# Designing an antibody Fv against a bacterial cyclase

The target is a bacterial cyclase, possibly a single domain of the full protein.

Target sequence: MPVMMVKHKVADFKQWKEVFDSMNETRRGYGWTAHEVYQDAGDPNTVTIVNHMKDIQRAKEYGTSDVLRSGMAKAGVVSAPEILFLNDAEFKEY

The binder is an antibody Fv, starting from: VH: EVQLVESGGGLVQPGGSLRLSCAASGFTFSYYDMSWVRQAPGKGLEWVANIDLWGEKTYYLDSLKGRFTISRDNAKNSLYLQMNSLRAEDTAVYYCARDPFPFGSSFDPWGQGTLVTVSS VL: DIQMTQSPSSLSASVGDRVTITCRASQGDKYLFAWYQQKPGKAPKLLLYAASRLQSGVPSRFSGSGSGTDFTLTISSLQPEDFATYYCQQHGNGRFTFGQGTKVEIK

Structure prediction before any mutation:
């Protein structure tokens, strides 16, 4: 199952999260199925998102869309995102 | 330090072809969309073409479609503009510009430009 | 297609003056709107992005505002180094459109 990891800095986490959540239906329309949101332990405004998707090409269409460009600016993203496309390899509990 | 350096400009006759290059350094080139923007002598800025960070989607000023091709090589940190069937109105300084994707749509930085002159 | 109307096309002002440049977009999104400064013989320089956000290193005398289709760049106290041409820019549907430019001359 493909996963897209995005890391970027935001001006304010609460404001970012509001805009991020307002786009849930838009993400579902592009084939996203789930997300996980993490804050850096030393800086709550450095955010890593792990996004689960059905189709990498639909994810890339969203990733270059006007709706995302405008949404990231509105949400107060202040750094270029680091973007990785990943596949599951292992999850294991100890 | 972030830099963009254009090359490949020069004098060419109408109907000719020219390939511009832009070398990027000081940042992770593959994280950013890229554009070409041109400026005719004494005139304003005119956007020419854009290519996404993966090299998959391209966009062109409508009047240039079919004559100009934007491409990139992420392994070489390079952006290209192939210009065919050149006309006198294509005479301009051509700038390479980085599109810092998450800031909406803006260009930062710009290269210093390379001059293309189309003349008999 | 987005059309951009920038005004005035040129202006003269004295050091210390407040200068205002306007730009009207046929369709606008303030988050996809930027301002640039270009000095003679030099590449353009980003001043403001998302209509009102100051690029790093740009003096605080520059400010921007705008909503809908009308956008404004203001220089609160003009300095000699602000002699330049200024451009607005809007993005939409994968394309970028610049205004025609405003040449600011210092008396």
């Amino acid at each position: 199952m493909p996963v897209m990891m995005v890391k970027h800095k935001v001006a304010d986490f609460k404001q970012w999260k509001e805009v991020f959540d307002s786009m849930n239906e838009t993400r579902r329309g592009y084939g996203w199925t789930a997300h996980e949101v993490y804050q850096d332990a030393g800086d709550p405004n450095t955010v890593t998102i792990v996004n689960h998707m059905k189709d990498i090409q639909r994810a890339k269409e969203y990733g270059t869309s006007d709706v995302l460009r405008s949404g990231m600016a509105k949400a107060g993203v202040v750094s270029a995102p680091e973007i990785l496309f990943l596949n599951d390899a292992e999850f294991k509990e100890y | 330090e972030v830099q963009l350096v254009e090359s490949g400009g020069g004098l060419v006759q109408p109907g000719g072809s020219l390939r511009l290059s832009c070398a990027a350094s000081g940042f992770t080139f593959s994280y950013y969309d890229m554009s070409w923007v041109r400026q005719a002598p004494g005139k304003g800025l005119e956007w020419v073409a854009n290519i996404d960070l993966w090299g998959e989607k391209t966009y062109y000023l409508d009047s240039l479609k079919g004559r100009f091709t934007i491409s990139r090589d992420n392994a070489k940190n390079s952006l290209y503009l192939q210009m065919n069937s050149l006309r006198a109105e294509d005479t301009a300084v051509y700038y390479c510009a980085r599109d810092p994707f998450p800031f909406g749509s803006s260009f930062d930085p710009w290269g210093q430009g390379t001059l293309v002159t189309v003349s008999s | 297609d987005i059309q951009m109307t920038q005004s005035p096309s040129s202006l003269s002002a004295s050091v210390g003056d407040r200068v205002t440049i306007t730009c009207r977009a046929s369709q606008g999104d303030k988050y996809l709107f930027a301002w640039y400064q270009q000095k003679p013989g030099k590449a353009p320089k980003l001043l403001l992005y998302a209509a009102s956000r100051l690029q790093s290193g740009v003096p605080s005398r520059f400010s921007g505002s705008g909503s809908g289709t009308d956008f404004t760049l203001t220089i609160s106290s003009l300095q000699p180094e602000d002699f330049a041409t200024y451009y607005c820019q809007q993005h939409g549907n994968g394309r970028f459109t610049f205004g025609q430019g405003t040449k600011v001359e210092i008396k």

The site on the target spans helical residues from Q57 to K74, a loop from G76 to P81, and strand residues E82, I83 and F85. Binder residues are marked VH or VL and numbered sequentially along each chain, not by an antibody scheme.

All structures and binding outcomes here come from computation, not measurement. Each variant is built from, and compared with, the best design so far, called the parent.

## Variant 1

Q: Do F to W at position 101 of VH and N to V at position 93 of VL make a better or a worse binder?

A: A far worse one, by prediction. In the parent, VH F101 in CDR-H3 packs against target R69, M72 and P81, while the backbone of VL N93 in CDR-L3 hydrogen-bonds to target D66. The variant yields no reliable pose, and neither replacement can be blamed separately.

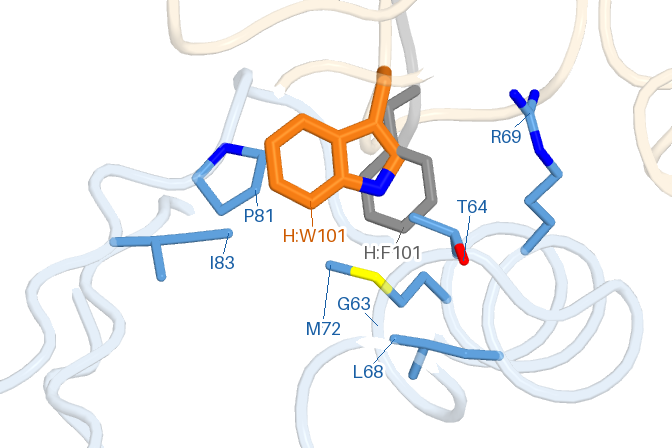
VH F to W at position 101, overlaid on the parent's pose near target T64, R69, M72 and P81, with the old side chain gray, the new one orange and target residues blue. Each close-up shows one of several predicted models, with close polar atoms joined by dashes; the discussion ignores those that don't recur across predictions.

## Variant 2

Q: With D to Y at position 99 of VH, is binding tightened or loosened?

A: Greatly loosened, the model suggests. VH D99 in CDR-H3 forms a salt bridge with target R69, which a bulky, neutral tyrosine cannot reproduce. The variant cannot be placed with confidence.

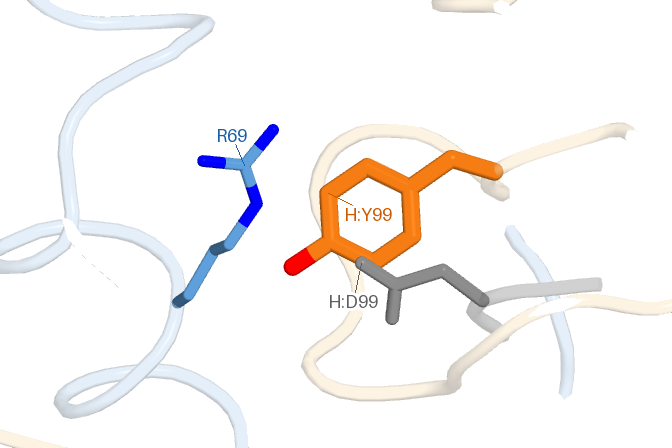
VH D to Y at position 99, with target R69.

## Variant 3

Q: Should I expect D to H at position 33 of VH to boost binding?

A: Yes, a boost is predicted. VH D33 in CDR-H1 also forms a salt bridge with target R69, whereas histidine only grazes target G63, T64 and R69. These contacts do not explain the gain, though a second acid may be unnecessary with VH D99 present. This variant becomes the parent.

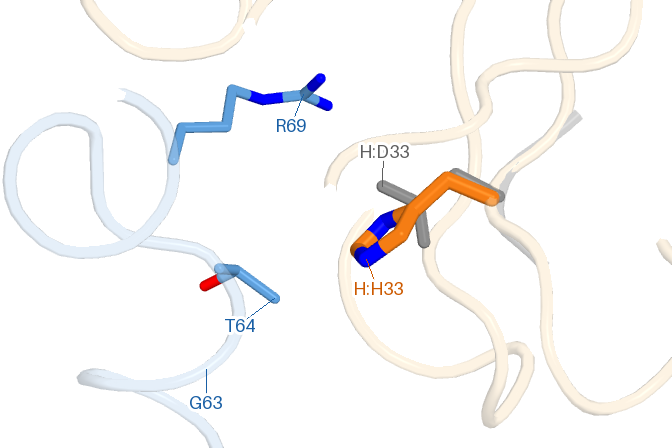
VH D to H at position 33, with target G63, T64 and R69.

## Variant 4

Q: Say whether F to S at position 103 of VH, with N to S at position 93 of VL, raises binding.

A: It doesn't; predicted binding falls sharply. VH F103 in CDR-H3 rests on target V78, while serine only brushes target A73 and V77. VL S93 keeps the backbone hydrogen bond to target D66. Some packing appears elsewhere, but VH G104 loses its backbone hydrogen bond to target R69. Either replacement, or their combination, could be responsible.

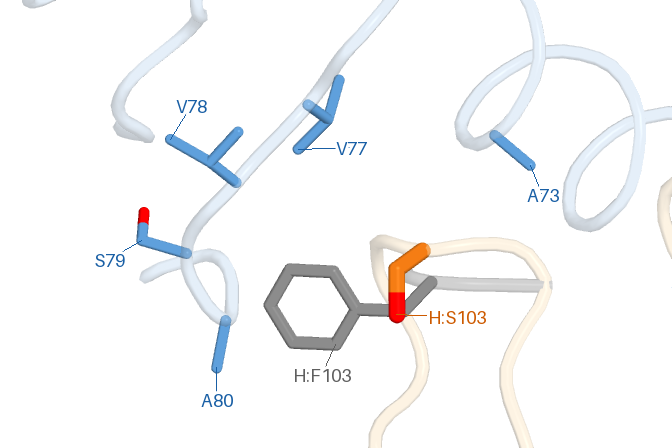
VH F to S at position 103, with target A73, V77 and V78.

## Variant 5

Q: True or false: the variant with S to G at position 105 of VH would outperform the parent.

A: False, it is predicted to underperform. Both residues make only marginal contact with target R69. VH Y31 and VH E56 gain contacts with target E82 and K60, respectively, but the backbone hydrogen bond from VH G104 to target R69 disappears. Glycine's flexibility may unsettle this part of CDR-H3.

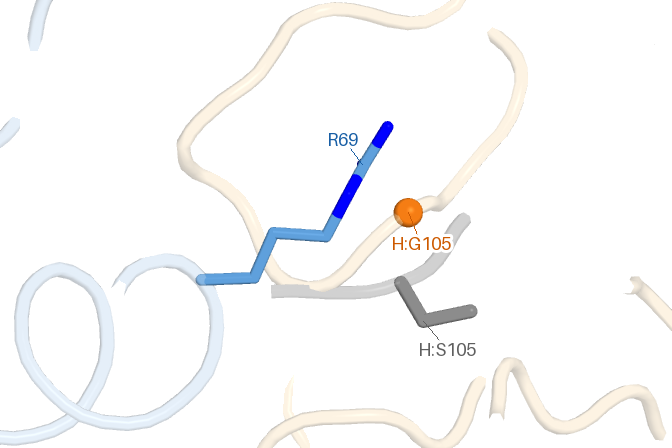
VH S to G at position 105, with target R69.

## Variant 6

Q: Does D to T at position 99 of VH make a better or a worse binder?

A: A much worse one, as modelled. No dependable pose emerges. Threonine is close to aspartate in size but cannot form the salt bridge with target R69, so tyrosine's bulk is probably not the whole story at this position.

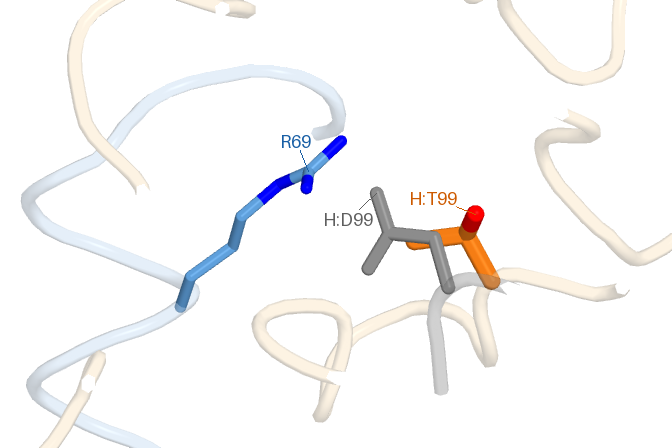
VH D to T at position 99, with target R69.

## Variant 7

Q: With L to W at position 32 of VL, is binding tightened or loosened?

A: Sharply loosened, by prediction. VL L32 in CDR-L1 lies against target R69 and S70, and the tryptophan variant has no convincing pose. The large ring may not fit against this helix.

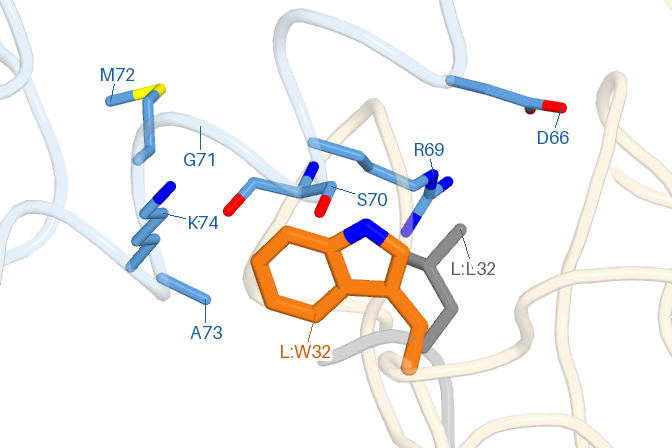
VL L to W at position 32, overlaid on the parent's pose near target D66, R69, S70 and A73.

## Variant 8

Q: Should I expect L to S at position 32 of VL to boost binding?

A: No, expect a steep decline. Serine trades leucine's packing on target R69 and S70 for a hydrogen bond to S70, and VH F101 gains contact with target G63. Neither seems to compensate. Together with the tryptophan result, this suggests a need for a medium-sized nonpolar side chain.

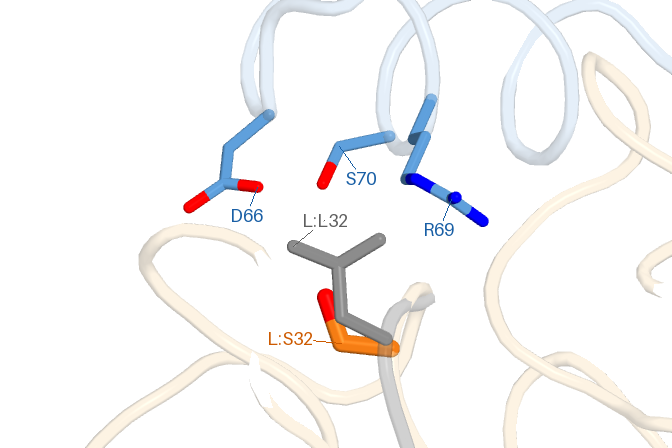
VL L to S at position 32, with target D66, R69 and S70.

## Variant 9

Q: Say whether W to E at position 54 of VH raises binding.

A: It doesn't; computed binding drops heavily. VH W54 in CDR-H2 packs against target K60 and F85. Glutamate could in principle pair with the lysine, yet the variant finds no reliable pose. The broad ring probably supplies nonpolar contact that a charge cannot replace.

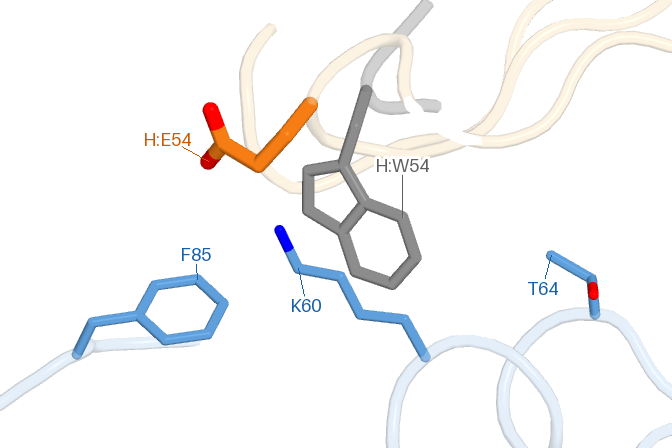
VH W to E at position 54, with target K60, T64 and F85.

## Variant 10

Q: True or false: the variant with P to Y at position 102 and S to G at position 105, both in VH, would outperform the parent.

A: True, it is predicted to outperform it. VH P102 in CDR-H3 contacts target M72, V77 and P81. Tyrosine keeps the first two and spreads over target V78, S79 and A80, while VH F103 leaves V78. VH W54 and VH F101 gain packing on target T64, and VH position 105 still only skims target R69.

The glycine alone is unfavorable in this same parent, so the tyrosine probably drives the gain. Both replacements carry forward.

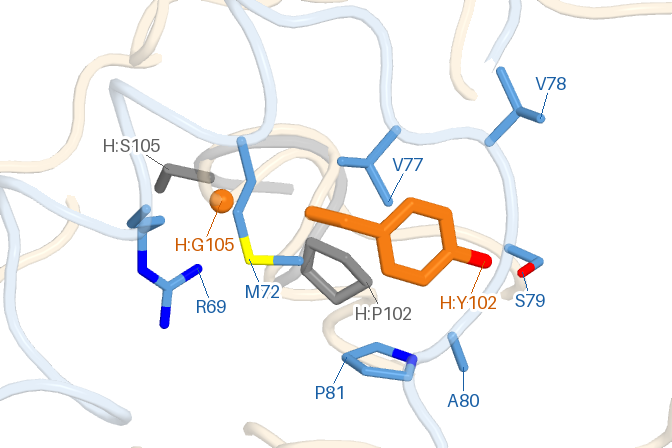
VH P to Y at position 102 and S to G at position 105, with target R69, M72 and V77 through P81.

## Variant 11

Q: Does F to L at position 101 of VH make a better or a worse binder?

A: A worse one, by prediction. Phenylalanine packs against target T64, L68, R69 and M72; leucine retains only R69. VH W54 also loses target T64, and VH Y102 loses target M72. Leucine seems too small to fill this largely nonpolar patch.

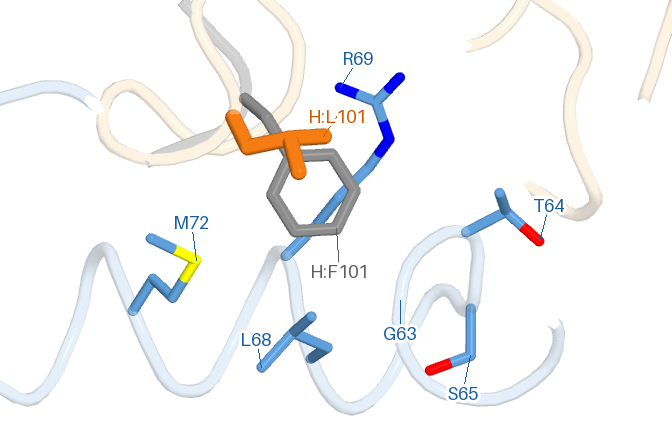
VH F to L at position 101, with target T64, L68, R69 and M72.

## Variant 12

Q: With F to Y at position 103 of VH and G to R at position 92 of VL, is binding tightened or loosened?

A: Seemingly neither, in the model. Either ring at VH position 103 only grazes target A73 and V77. In CDR-L3, arginine touches target D66 as lightly as glycine does and forms no salt bridge. The parent stays.

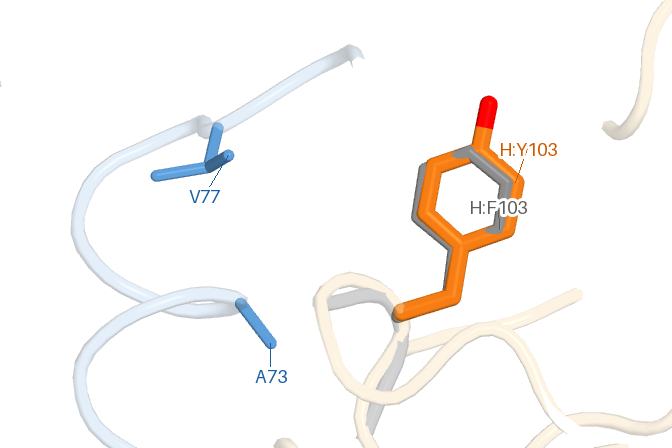
VH F to Y at position 103, with target A73 and V77.

## Variant 13

Q: Should I expect D to N at position 99 of VH to boost binding?

A: No, expect a decline. Asparagine keeps roughly the same shape, but the salt bridge with target R69 becomes a hydrogen bond. All three neutral replacements here fare worse than their parents, which points to the negative charge as important.

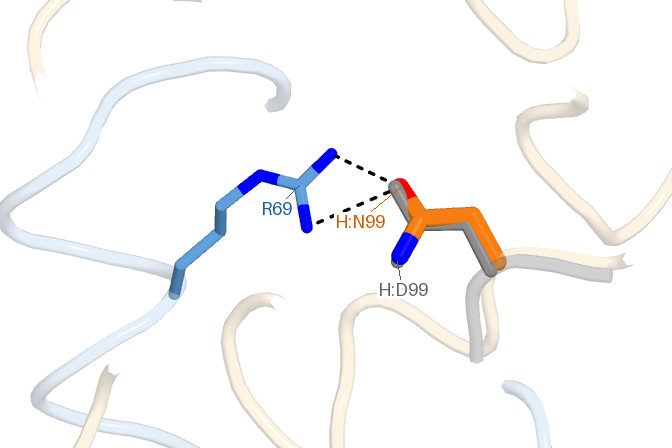
VH D to N at position 99, with target R69.

## Variant 14

Q: Say whether G to R at position 105 of VH raises binding.

A: It doesn't; it lowers predicted binding greatly. Like glycine, arginine has only slight contact with target R69, but the surrounding interface shifts. Packing is gained on target P81 and V77, while VH W54, VH F101 and VH Y102 lose target I83, M72 and V78, respectively. The long, charged side chain may disturb CDR-H3 indirectly.

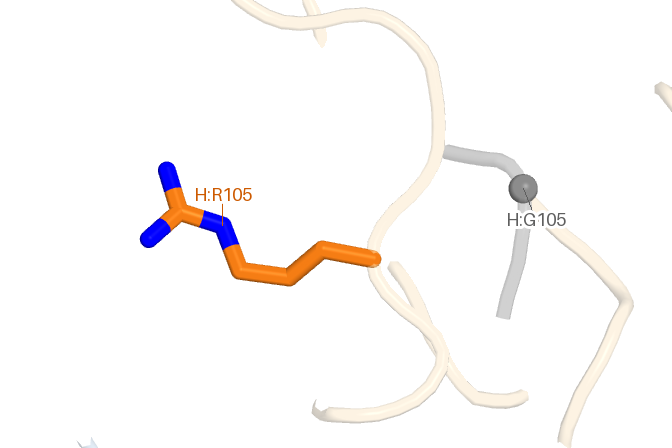
VH G to R at position 105, with the parent overlaid on the new pose and no target residue near enough to draw.

## Variant 15

Q: True or false: the variant with L to Y at position 53 of VH would outperform the parent.

A: False, it is expected to underperform. VH L53 in CDR-H2 hardly reaches target I83. Tyrosine does pack against it, but neighboring VH W54 loses target T64. The new contact may come at the cost of a more useful one.

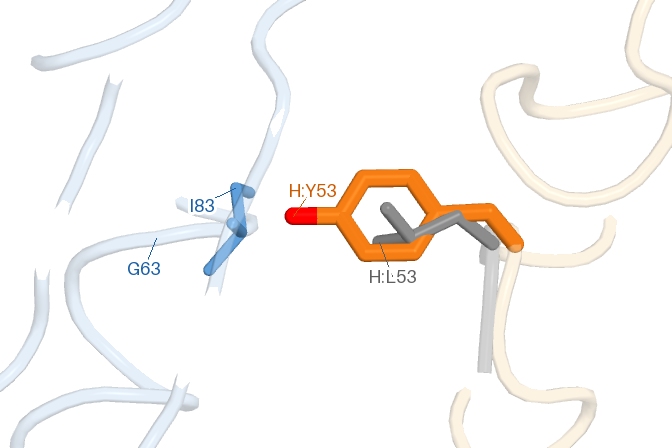
VH L to Y at position 53, with target G63 and I83.

## Variant 16

Q: Does Y to G at position 102 of VH make a better or a worse binder?

A: A worse one, as computed. Tyrosine's packing across target M72 and V77 through A80 shrinks to a few glancing contacts, and VH Y31 loses target A80. VH F103 picks up target V78 and S79, and VH F101 picks up target G63, but these apparently cannot make up for the missing ring.

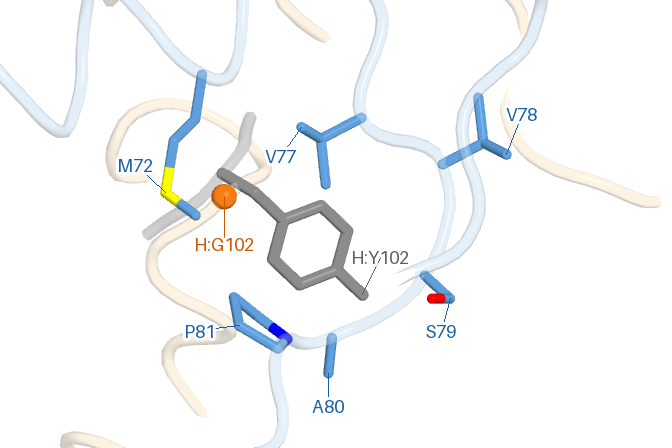
VH Y to G at position 102, with target M72 and V77 through P81.

## Variant 17

Q: With F to S at position 103 of VH, is binding tightened or loosened?

A: Tightened, going by the prediction. Phenylalanine only brushes target A73 and V77, serine brushes just A73, and VL Y31 loses packing on target S70. The contacts do not explain the gain, although shedding a little-used nonpolar ring may help.

Variant 4 differs in two ways: it also alters VL N93, and in its parent VH F103 still packs on target V78. Either could account for the opposite result. This time the serine is kept.

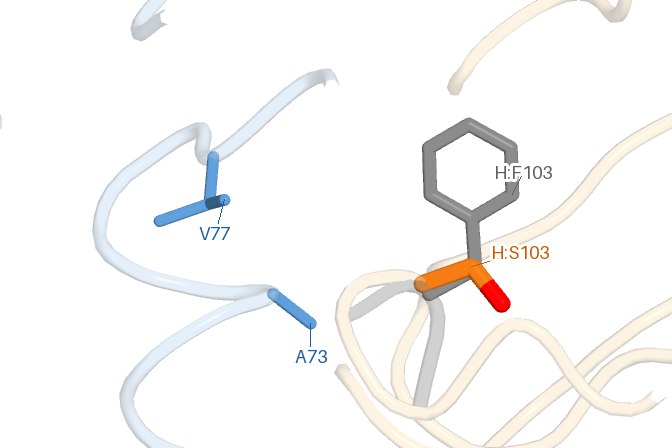
VH F to S at position 103, with target A73 and V77.

## The resulting design

Variant 17 is the best overall, with a confidently modelled interface and far better predicted binding than the starting design. It carries four VH replacements: D to H at position 33, P to Y at position 102, F to S at position 103 and S to G at position 105. VL is unchanged.

Final sequence: VH: EVQLVESGGGLVQPGGSLRLSCAASGFTFSYYHMSWVRQAPGKGLEWVANIDLWGEKTYYLDSLKGRFTISRDNAKNSLYLQMNSLRAEDTAVYYCARDPFYSGGSFDPWGQGTLVTVSS VL: DIQMTQSPSSLSASVGDRVTITCRASQGDKYLFAWYQQKPGKAPKLLLYAASRLQSGVPSRFSGSGSGTDFTLTISSLQPEDFATYYCQQHGNGRFTFGQGTKVEIK

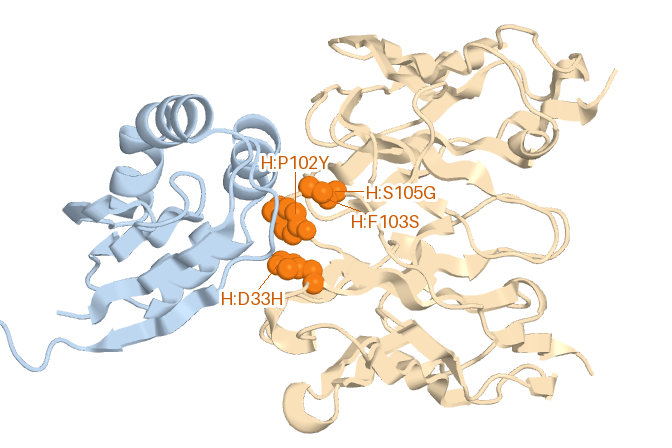
The final complex, with the target pale blue, the binder pale orange and the side chains that differ from the start as orange spheres.

## What this target wants from a binder

The predictions favor an interface organized around target R69, with an acid at VH position 99 for the salt bridge and a medium-sized nonpolar residue at VL position 32 packing alongside. A second acid is unnecessary at VH position 33, where histidine ends up against target T64.

They also favor three aromatic side chains. VH W54 covers target K60, T64, I83 and F85; VH F101 covers target T64, L68, R69 and M72; and VH Y102 covers target M72 and the V77 to A80 loop, adding a backbone hydrogen bond to target A73. Around them, VH E56 pairs with target K60, and VL D29 and VL N93 hydrogen-bond to target S70 and D66, though their individual contributions are not isolated. With VH Y102 in place, a small serine suits VH position 103.

The predictions argue against neutralizing VH D99, shrinking the three aromatics, making VL L32 much larger or small and polar, and placing arginine at VH position 105 or tyrosine at VH position 53. A new contact is of little use if it costs established packing nearby.